# Mutating a minibinder against an Amycolatopsis GAF domain-containing protein

Target, a GAF domain-containing protein from Amycolatopsis: MPEPDELDRAFARLSEHAAKAREAMRRWQQYQISAELAATERRIIPLTASHDQERYPRLDYLDPYFLAATDKPRLLTALLTTALQHTDAEAGNVQLTGANGLRIVTQRGFAPSFLEFFAVVGTTGSACASALTRAQAVTVPDVTLSPLFDDRSREVLFEANVRTVRSIPLPDPATGAVLGVLSVHHHRKDGLAAVDTTLLTVLARAAGRALRWNMLTDNGFRGP

Starting minibinder: SLKFTPEGAEELLKYAKNLIKEAKSILEQYSSKEIYKVYKDLESSYDFFKKLYEKYRAEKEKQQ

This is the structural model for those sequences.
């Protein structure tokens, strides 16, 4: 039998090398996701910004190293910040899908009463509920005229000075299931008339893939 | 030196498999809860990574 010190040294060496191998496997997986997302961005962003490259610089959010190194709070905050910057929206939030519907996990621009009312959203009565159930982007140019909101939700949105809503699902790349919803809000009607949903869809798909990979880290994959 | 290429993934699989073999060899001679945990965690990560890499390779071959 080896001395106790020999077994301790064998454990320390094996543990170090195993940790390095697991981290390398995680980084390789994250790099492939980021490279696929960057290739998608190259296809979509140039098409939508052919005359506006000066107005839409490369998005730091889609940097492969950011997506590979991020965690859930950083990812969703960066998603929201990027979306608000590129839509000039006054407010927005990101929700994650749970057993009881959608739960707000990050937001900007909302009063506590709004956040309490929309803390958990079911499958009906709002644009984000429609985005969840349809697994498609939902644009509401004017909340006061839309049948997608029940009367109480419409009233709360109007009191918060919300007129335009766009809700974009964050799709699981493996199953197509909706992992969450990104919503941006304008205080004016038709606030998103000039904005191509393609950009927001690219951001949302990147979030979905990063969320999927974070769920897989408990099977041997974790970001830094 | 991690390479983000198919060759890099294959080298990583070989490296991880050798570590698993080493851990098994130690566990055949000695009882160690600590080494057993390292072995199981690494084996789980290896199995998962191998399945993902094989799916990736199959998809790339179809695109050619």
């Amino acid at each position: 039998m080896p001395e106790p010190d020999e077994l301790d040294r064998a454990f320390a060496r094996l543990s170090e090398h195993a940790a390095k191998a697991r981290e390398a496997m995680r980084r390789w997986q994250q790099y492939q996701i980021s490279a696929e997302l960057a290739a998608t961005e190259r296809r979509i962003i140039p098409l939508t910004a052919s005359h506006d490259q000066e107005r839409y610089p490369r998005l730091d959010y889609l940097d492969p190293y950011f997506l590979a190194a991020t965690d859930k709070p950083r990812l969703l905050t960066a998603l929201l910040t990027t979306a608000l910057q590129h839509t000039d929206a006054e407010a927005g939030n990101v929700q994650l899908t749970g057993a009881n519907g959608l739960r707000i996990v990050t937001q900007r621009g909302f009063a506590p009463s709004f956040l309490e009312f929309f803390a958990v959203v079911g499958t009906t009565g709002s644009a984000c509920a429609s985005a969840l159930t349809r697994a498609q982007a939902v644009t509401v140019p004017d909340v006061t005229l839309s049948p997608l909101f029940d009367d109480r939700s419409r009233e709360v949105l109007f009191e918060a000075n919300v007129r335009t809503v766009r809700s974009i699902p964050l799709p699981d790349p493996a199953t197509g299931a909706v992992l969450g919803v990104l919503s941006v809000h304008h205080h004016r009607k038709d606030g998103l008339a000039a904005v191509d949903t393609t950009l927001l869809t690219v951001l949302a798909r990147a979030a979905g893939r990063a969320l999927r990979w974070n769920m897989l880290t408990d099977n041997g994959f974790r970001g830094p | 030196s991690l390479k983000f290429t198919p060759e890099g993934a294959e080298e990583l699989l070989k490296y991880a498999k050798n570590l698993i073999k080493e851990a098994k060899s130690i566990l055949e001679q000695y009882s160690s809860k600590e080494i057993y945990k390292v072995y199981k965690d690494l084996e789980s990560s290896y199995d998962f990574f191998k399945k993902l890499y094989e799916k990736y390779r199959a998809e790339k071959e179809k695109q050619q």

All structures and changes in binding described here were predicted by a computer model, and none was measured experimentally.

## 1. p.Leu52Lys

The first variant, p.Leu52Lys in the binder's second helix, was about as likely to bind, by the model, as the starting design. Leu52 had rested against target Gln29, whereas lysine only grazed Gln29 and Asn219. That leucine contact apparently contributed little at this stage. The starting design remained the reference.

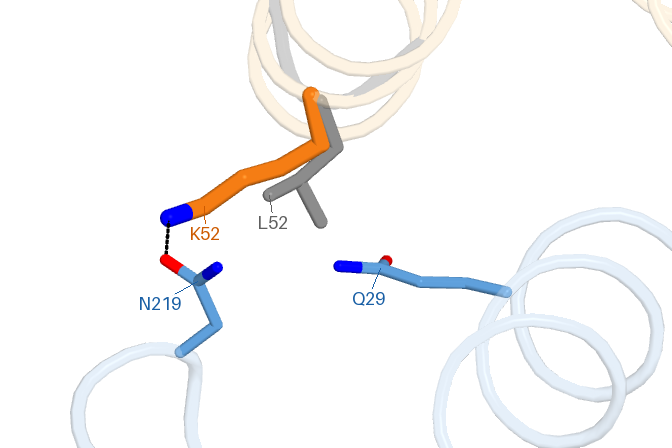
The p.Leu52Lys site near target Gln29 and Asn219, with the old side chain in gray (overlaid on the new pose), the new one in orange and target residues in blue. Here and below, any dashes link polar atoms that lie close in one sampled model; the text goes by what most predictions agree on, which may be fewer bonds.

## 2. p.Leu42Glu

The mutation p.Leu42Glu, also in the second helix, was predicted to destabilize the complex severely and was discarded. Leu42 had packed against target Ala18. The model could not place the variant reliably, so its contacts were unknown. Burying a carboxylate against an alanine methyl group would plausibly cost hydration without offering a polar partner in return.

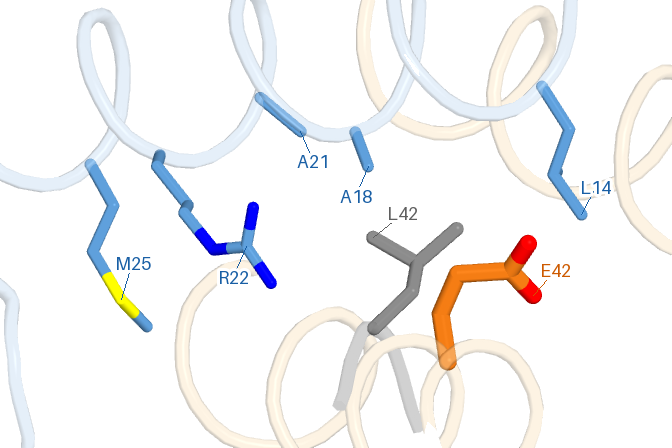
The p.Leu42Glu site with target Leu14, Ala18, Ala21, Arg22 and Met25.

## 3. p.Tyr56His

With p.Tyr56His, late in the second helix, predicted stability was essentially unchanged. Tyrosine had lain against target Trp28 and Gln32; histidine kept the Trp28 contact and hydrogen-bonded to Gln32. Binder Glu59 also came close to the like-charged target Glu36, which may have offset any benefit. The reference kept tyrosine.

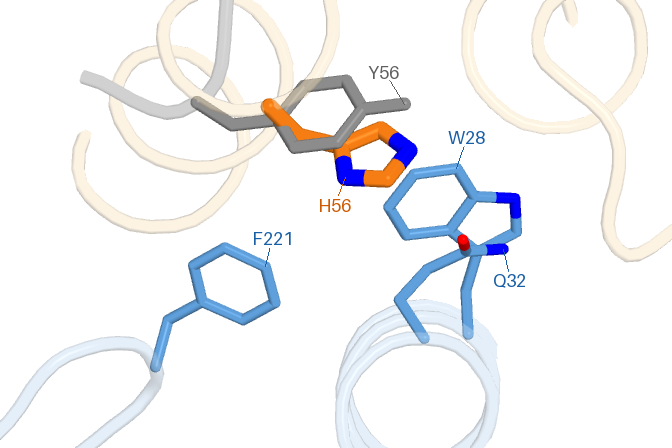
The p.Tyr56His site with target Trp28, Gln32 and Phe221.

## 4. p.Ser45Asn

Introducing p.Ser45Asn midway along the second helix made the binder more likely to bind, by the model, and this variant became the reference. Serine had both touched and hydrogen-bonded to target Arg22. Asparagine kept only the packing, and binder Phe49 lost its contact with target Gln29. The contacts therefore did not explain the gain, although a somewhat larger neutral side chain may have fitted better beside the arginine.

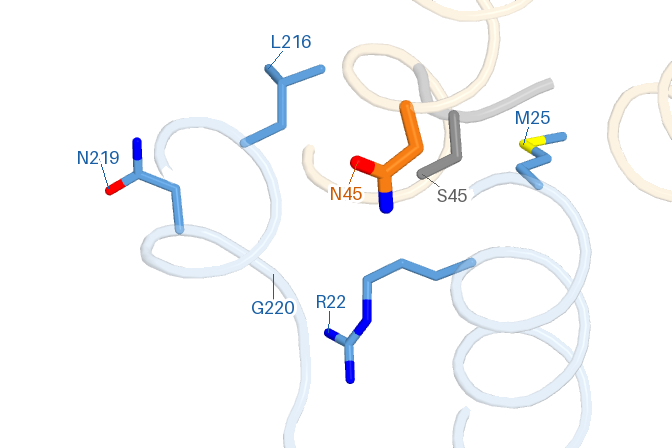
The p.Ser45Asn site with target Arg22, Met25, Leu216, Asn219 and Gly220.

## 5. p.Asn45Gln

Lengthening that side chain through p.Asn45Gln was predicted to destabilize the complex, so asparagine stayed. Glutamine still packed against target Arg22, and binder Leu52 gained a contact with target Trp28. Nothing in these contacts accounted for the loss. The extra methylene may have made the side chain too long or too flexible for the site.

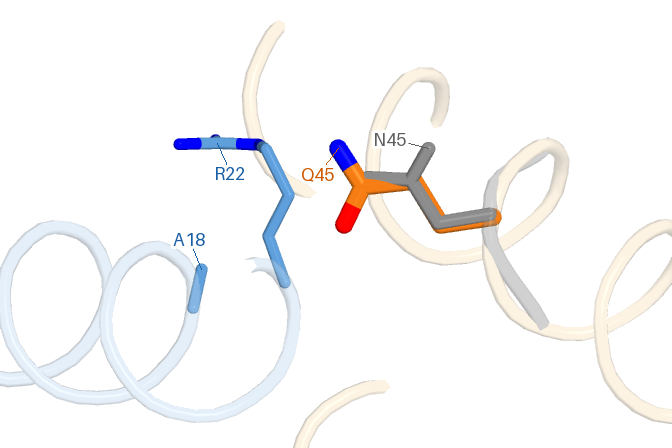
The p.Asn45Gln site with target Ala18 and Arg22, the old binder overlaid on the new pose.

## 6. p.Leu12Val

In the first helix, p.Leu12Val left the modelled likelihood of binding about where it had been. Valine met the same target residues as leucine, Ala24 and Met25, while binder Asp41 picked up a contact with target Arg222. Either aliphatic side chain seemed sufficient to cover this nonpolar patch. The reference was unchanged.

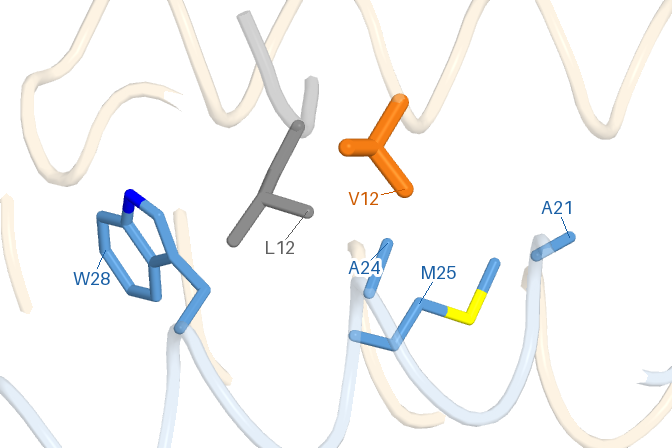
The p.Leu12Val site with target Ala21, Ala24, Met25 and Trp28.

## 7. p.Lys55Ile

The second-helix variant p.Lys55Ile was predicted neither to stabilize nor to destabilize the complex appreciably, and it was not retained. Lysine had hydrogen-bonded to the backbone of target Pro173 and touched Ala174. Isoleucine instead packed against target Pro173, Arg212 and Leu216. Binder Ala58 reached target Ala174 and binder Asp41 reached target Arg222, but binder Glu59 approached the negative target Glu36. The new packing may simply have balanced the electrostatic costs.

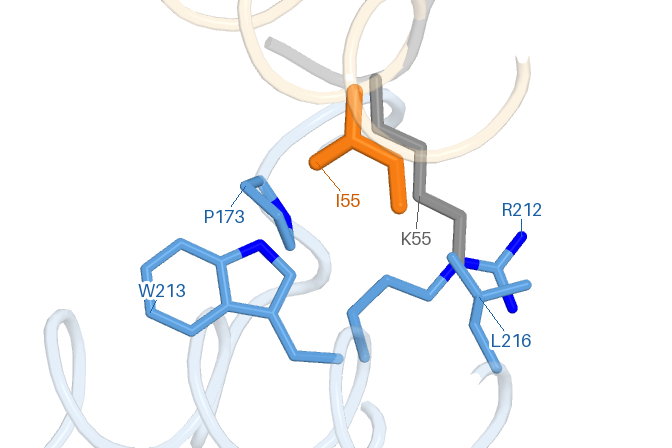
The p.Lys55Ile site with target Pro173, Arg212, Trp213 and Leu216, the old binder overlaid on the new pose.

## 8. p.Phe4His

A binder carrying p.Phe4His in its N-terminal loop was less likely to bind, by the model, and was set aside. Phe4 had nestled against target Arg27, Trp28 and Tyr31, with a backbone hydrogen bond to Gln32. Histidine kept only Trp28 and Tyr31, and the binder shifted position.

Binder Thr5 lost its backbone hydrogen bond to target Trp28, and binder Leu2 left target Arg27. New contacts, including a salt bridge from binder Asp41 to target Arg22, did not compensate. The larger, less polar phenyl ring probably anchored the loop better.

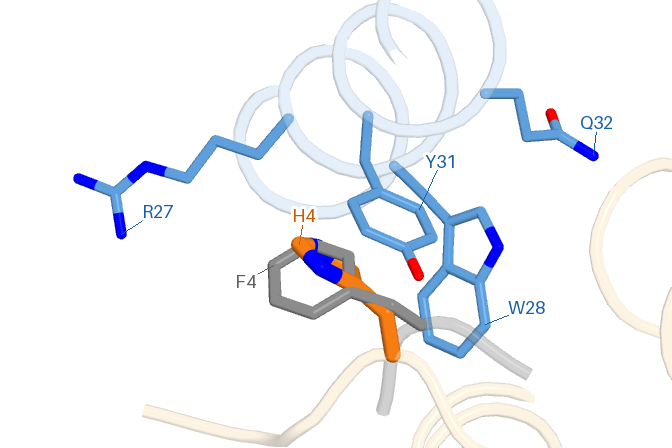
The p.Phe4His site with target Arg27, Trp28, Tyr31 and Gln32.

## 9. p.Lys37Tyr

Predicted stability hardly moved with p.Lys37Tyr, early in the second helix. Neither side chain made a persistent contact with the target, although binder Leu52 newly touched target Ala174. An aromatic ring presumably offered little without a surface to cover. Lysine remained in the reference.

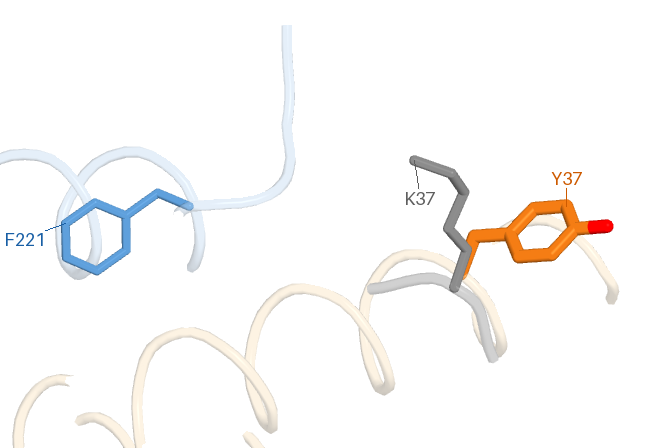
The p.Lys37Tyr site with target Phe221.

## 10. p.Phe48Tyr

Adding a hydroxyl group in the second helix through p.Phe48Tyr was predicted to stabilize the complex, and the mutation was carried forward. In the reference, Phe48 had packed against target Ala174, Arg212 and Leu216. Tyrosine contacted target Gln29, Asp172, Ala174, Thr175 and Arg212, and it hydrogen-bonded to both Asp172 and Arg212.

A tyrosine hydroxyl can both donate and accept hydrogen bonds, which probably suited this pair of opposite charges. Binder Phe49 also regained target Gln29 and binder Leu52 reached target Ala174, although binder Phe4 lost its backbone bond to target Gln32.

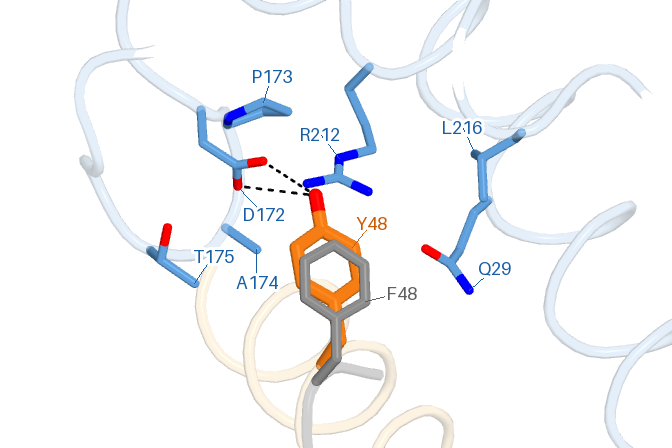
The p.Phe48Tyr site with target Gln29, Asp172, Ala174, Thr175 and Arg212.

## 11. p.Glu34Gln

By the model, p.Glu34Gln near the start of the second helix made binding more likely, and it joined the reference. Both glutamate and glutamine lay against target Phe11, and binder Val38 regained a contact with target Ser15. Because the two side chains are almost the same shape, the likeliest explanation was that a neutral amide sat more comfortably than a charge beside the nonpolar ring.

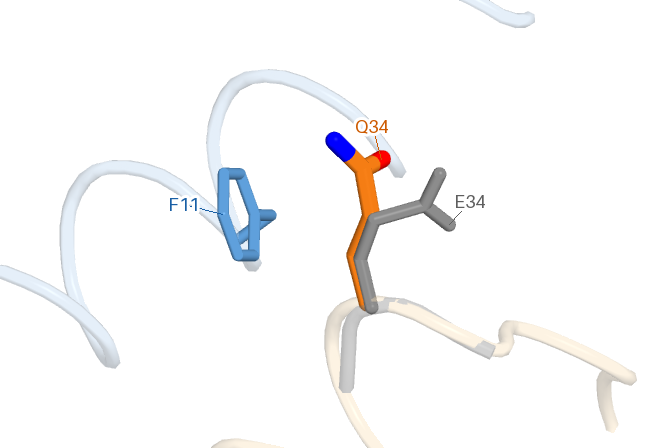
The p.Glu34Gln site with target Phe11.

## 12. p.Tyr48Lys

The variant p.Tyr48Lys was far less likely to bind, by the model, and was dropped. Lysine held no lasting target contact, forfeiting tyrosine's packing and its hydrogen bonds to target Asp172 and Arg212. Binder Ala16, Asn45 and Phe49 also lost contacts, despite gains at binder Leu12 and Tyr15. A flexible cation apparently could not replace the ring, and target Arg212 may have repelled it.

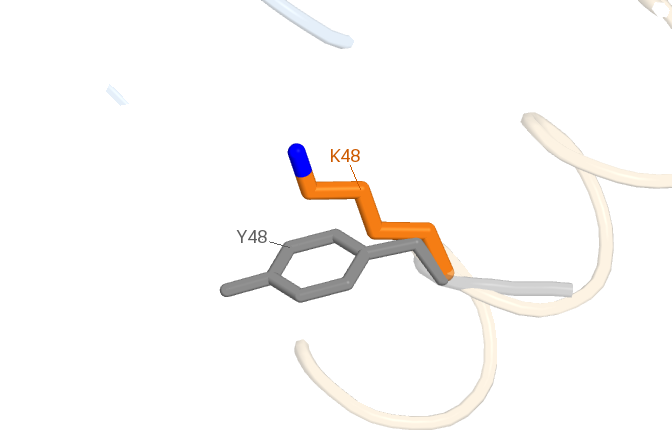
The p.Tyr48Lys site, with the old binder overlaid on the new pose and no target residue near enough to draw.

## 13. p.Asn45Phe

A large predicted destabilization followed p.Asn45Phe, and the reference kept asparagine. Phenylalanine preserved the contact with target Arg22 and extended to Trp213 and Leu216, but binder Ala16 lost target Met25. Reaching more residues was thus no guarantee of a better fit. As with glutamine, the side chain may have been too large for this position.

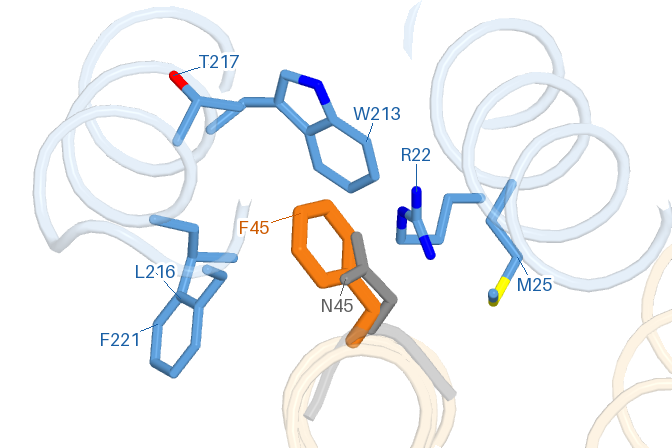
The p.Asn45Phe site with target Arg22, Met25, Trp213 and Leu216.

## 14. p.Leu52Glu

The mutation p.Leu52Glu was predicted to destabilize the complex strongly and was rejected. Leu52 by now packed against target Gln29, Pro173 and Ala174, whereas glutamate merely brushed Gln29. Binder Tyr48 lost both its packing and its hydrogen bond with target Asp172, suggesting that the added negative charge disturbed the neighboring site. Lysine had been tolerated here, but in an earlier reference, so either the sign of the charge or the changed surroundings could have mattered.

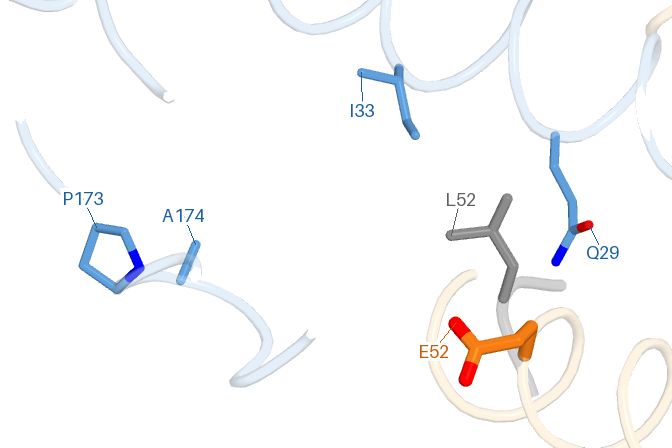
The p.Leu52Glu site with target Gln29, Ile33, Pro173 and Ala174.

## 15. p.Asp41Glu

The model found the second-helix variant p.Asp41Glu about as likely to bind as the reference, which stayed in place. Both acids only skimmed target Arg22, so the longer side chain established no salt bridge. A new contact between binder Tyr30 and target Met1 brought no evident benefit.

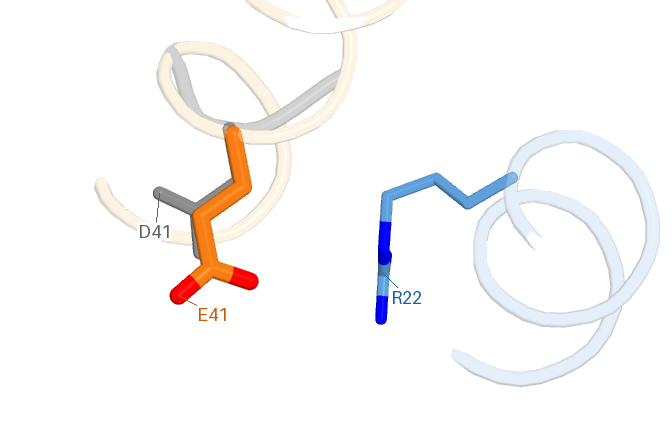
The p.Asp41Glu site with target Arg22.

## 16. p.Ala9Leu

With p.Ala9Leu in the first helix, modelled binding became much less likely, and the variant was abandoned. Leucine, like alanine, touched target Trp28. However, binder Thr5 lost its backbone hydrogen bond to that tryptophan, and binder Ala16 and Tyr48 lost target Met25 and Gln29, respectively. Although contacts formed elsewhere, the pattern suggested that leucine acted as a wedge where only a small side chain fitted.

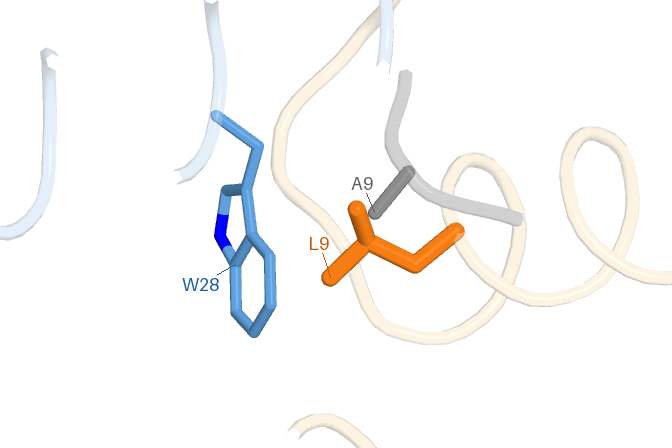
The p.Ala9Leu site with target Trp28.

## 17. p.Lys3Arg

Exchanging basic residues in the N-terminal loop through p.Lys3Arg had no appreciable effect on predicted stability. Each made only glancing contact with target Trp28, so the mutation preserved the charge at what appeared to be a peripheral position. It was not carried forward.

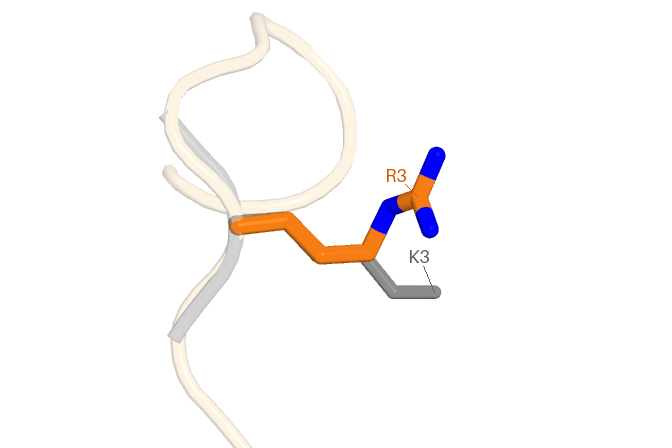
The p.Lys3Arg site, with no target residue near enough to draw.

## 18. p.Asn45Asp

The variant p.Asn45Asp was predicted to destabilize the complex, leaving the reference unchanged. Aspartate kept the packing against target Arg22 and added a salt bridge to it, so the contacts alone did not explain the loss. Since aspartate matches asparagine in size, the cost of partly dehydrating a charge may have exceeded the benefit of the ion pair.

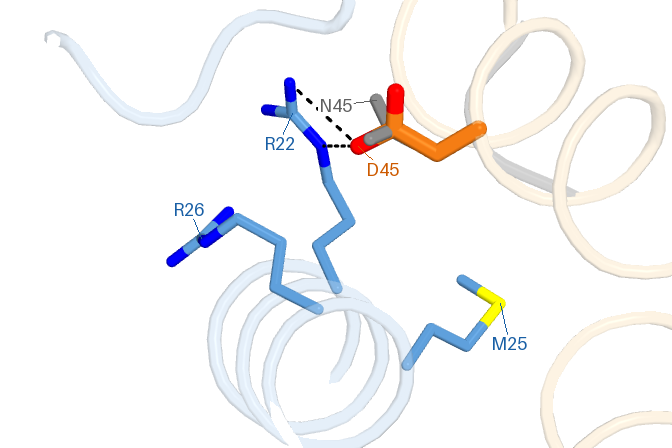
The p.Asn45Asp site with target Arg22, Met25 and Arg26.

## The final design and the target's preferences

The best design combined p.Ser45Asn, p.Phe48Tyr and p.Glu34Gln. By the model, it was far more likely to bind than the starting design, and its interface was predicted with confidence.

Final minibinder: SLKFTPEGAEELLKYAKNLIKEAKSILEQYSSKQIYKVYKDLESNYDYFKKLYEKYRAEKEKQQ

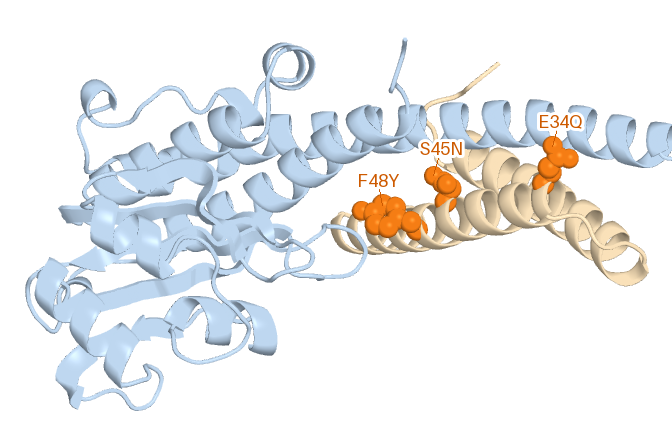
The final complex, with the target in pale blue, the binder in pale orange and the mutated side chains as orange spheres.

The predictions favored close, largely nonpolar packing along the target's N-terminal helix. Target Trp28 was central, contacted by binder Phe4, Ala9, Phe49, Tyr53 and Tyr56 and hydrogen-bonded by the backbone of Thr5. Here the model preferred phenylalanine at binder position 4 and a small residue at 9. Binder Leu42 covered target Ala18, and position 12 accepted leucine or valine against target Ala24 and Met25. Binder Tyr15 and Glu22 made polar contacts with target His17 and Arg13, but their contributions were untested.

Three binder positions rewarded uncharged polar groups: tyrosine at 48 to bridge target Asp172 and Arg212, compact asparagine at 45 beside target Arg22, and glutamine at 34 against target Phe11. Positions 3, 37, 41, 55 and 56 each tolerated the one alternative tried.

The predictions argued against acids at binder positions 34, 42, 45 and 52, lysine at 48, histidine at 4, and added bulk beyond Ala9 or Asn45. They favored side chains of fitting size and polarity over those that merely reached more target residues or added a salt bridge.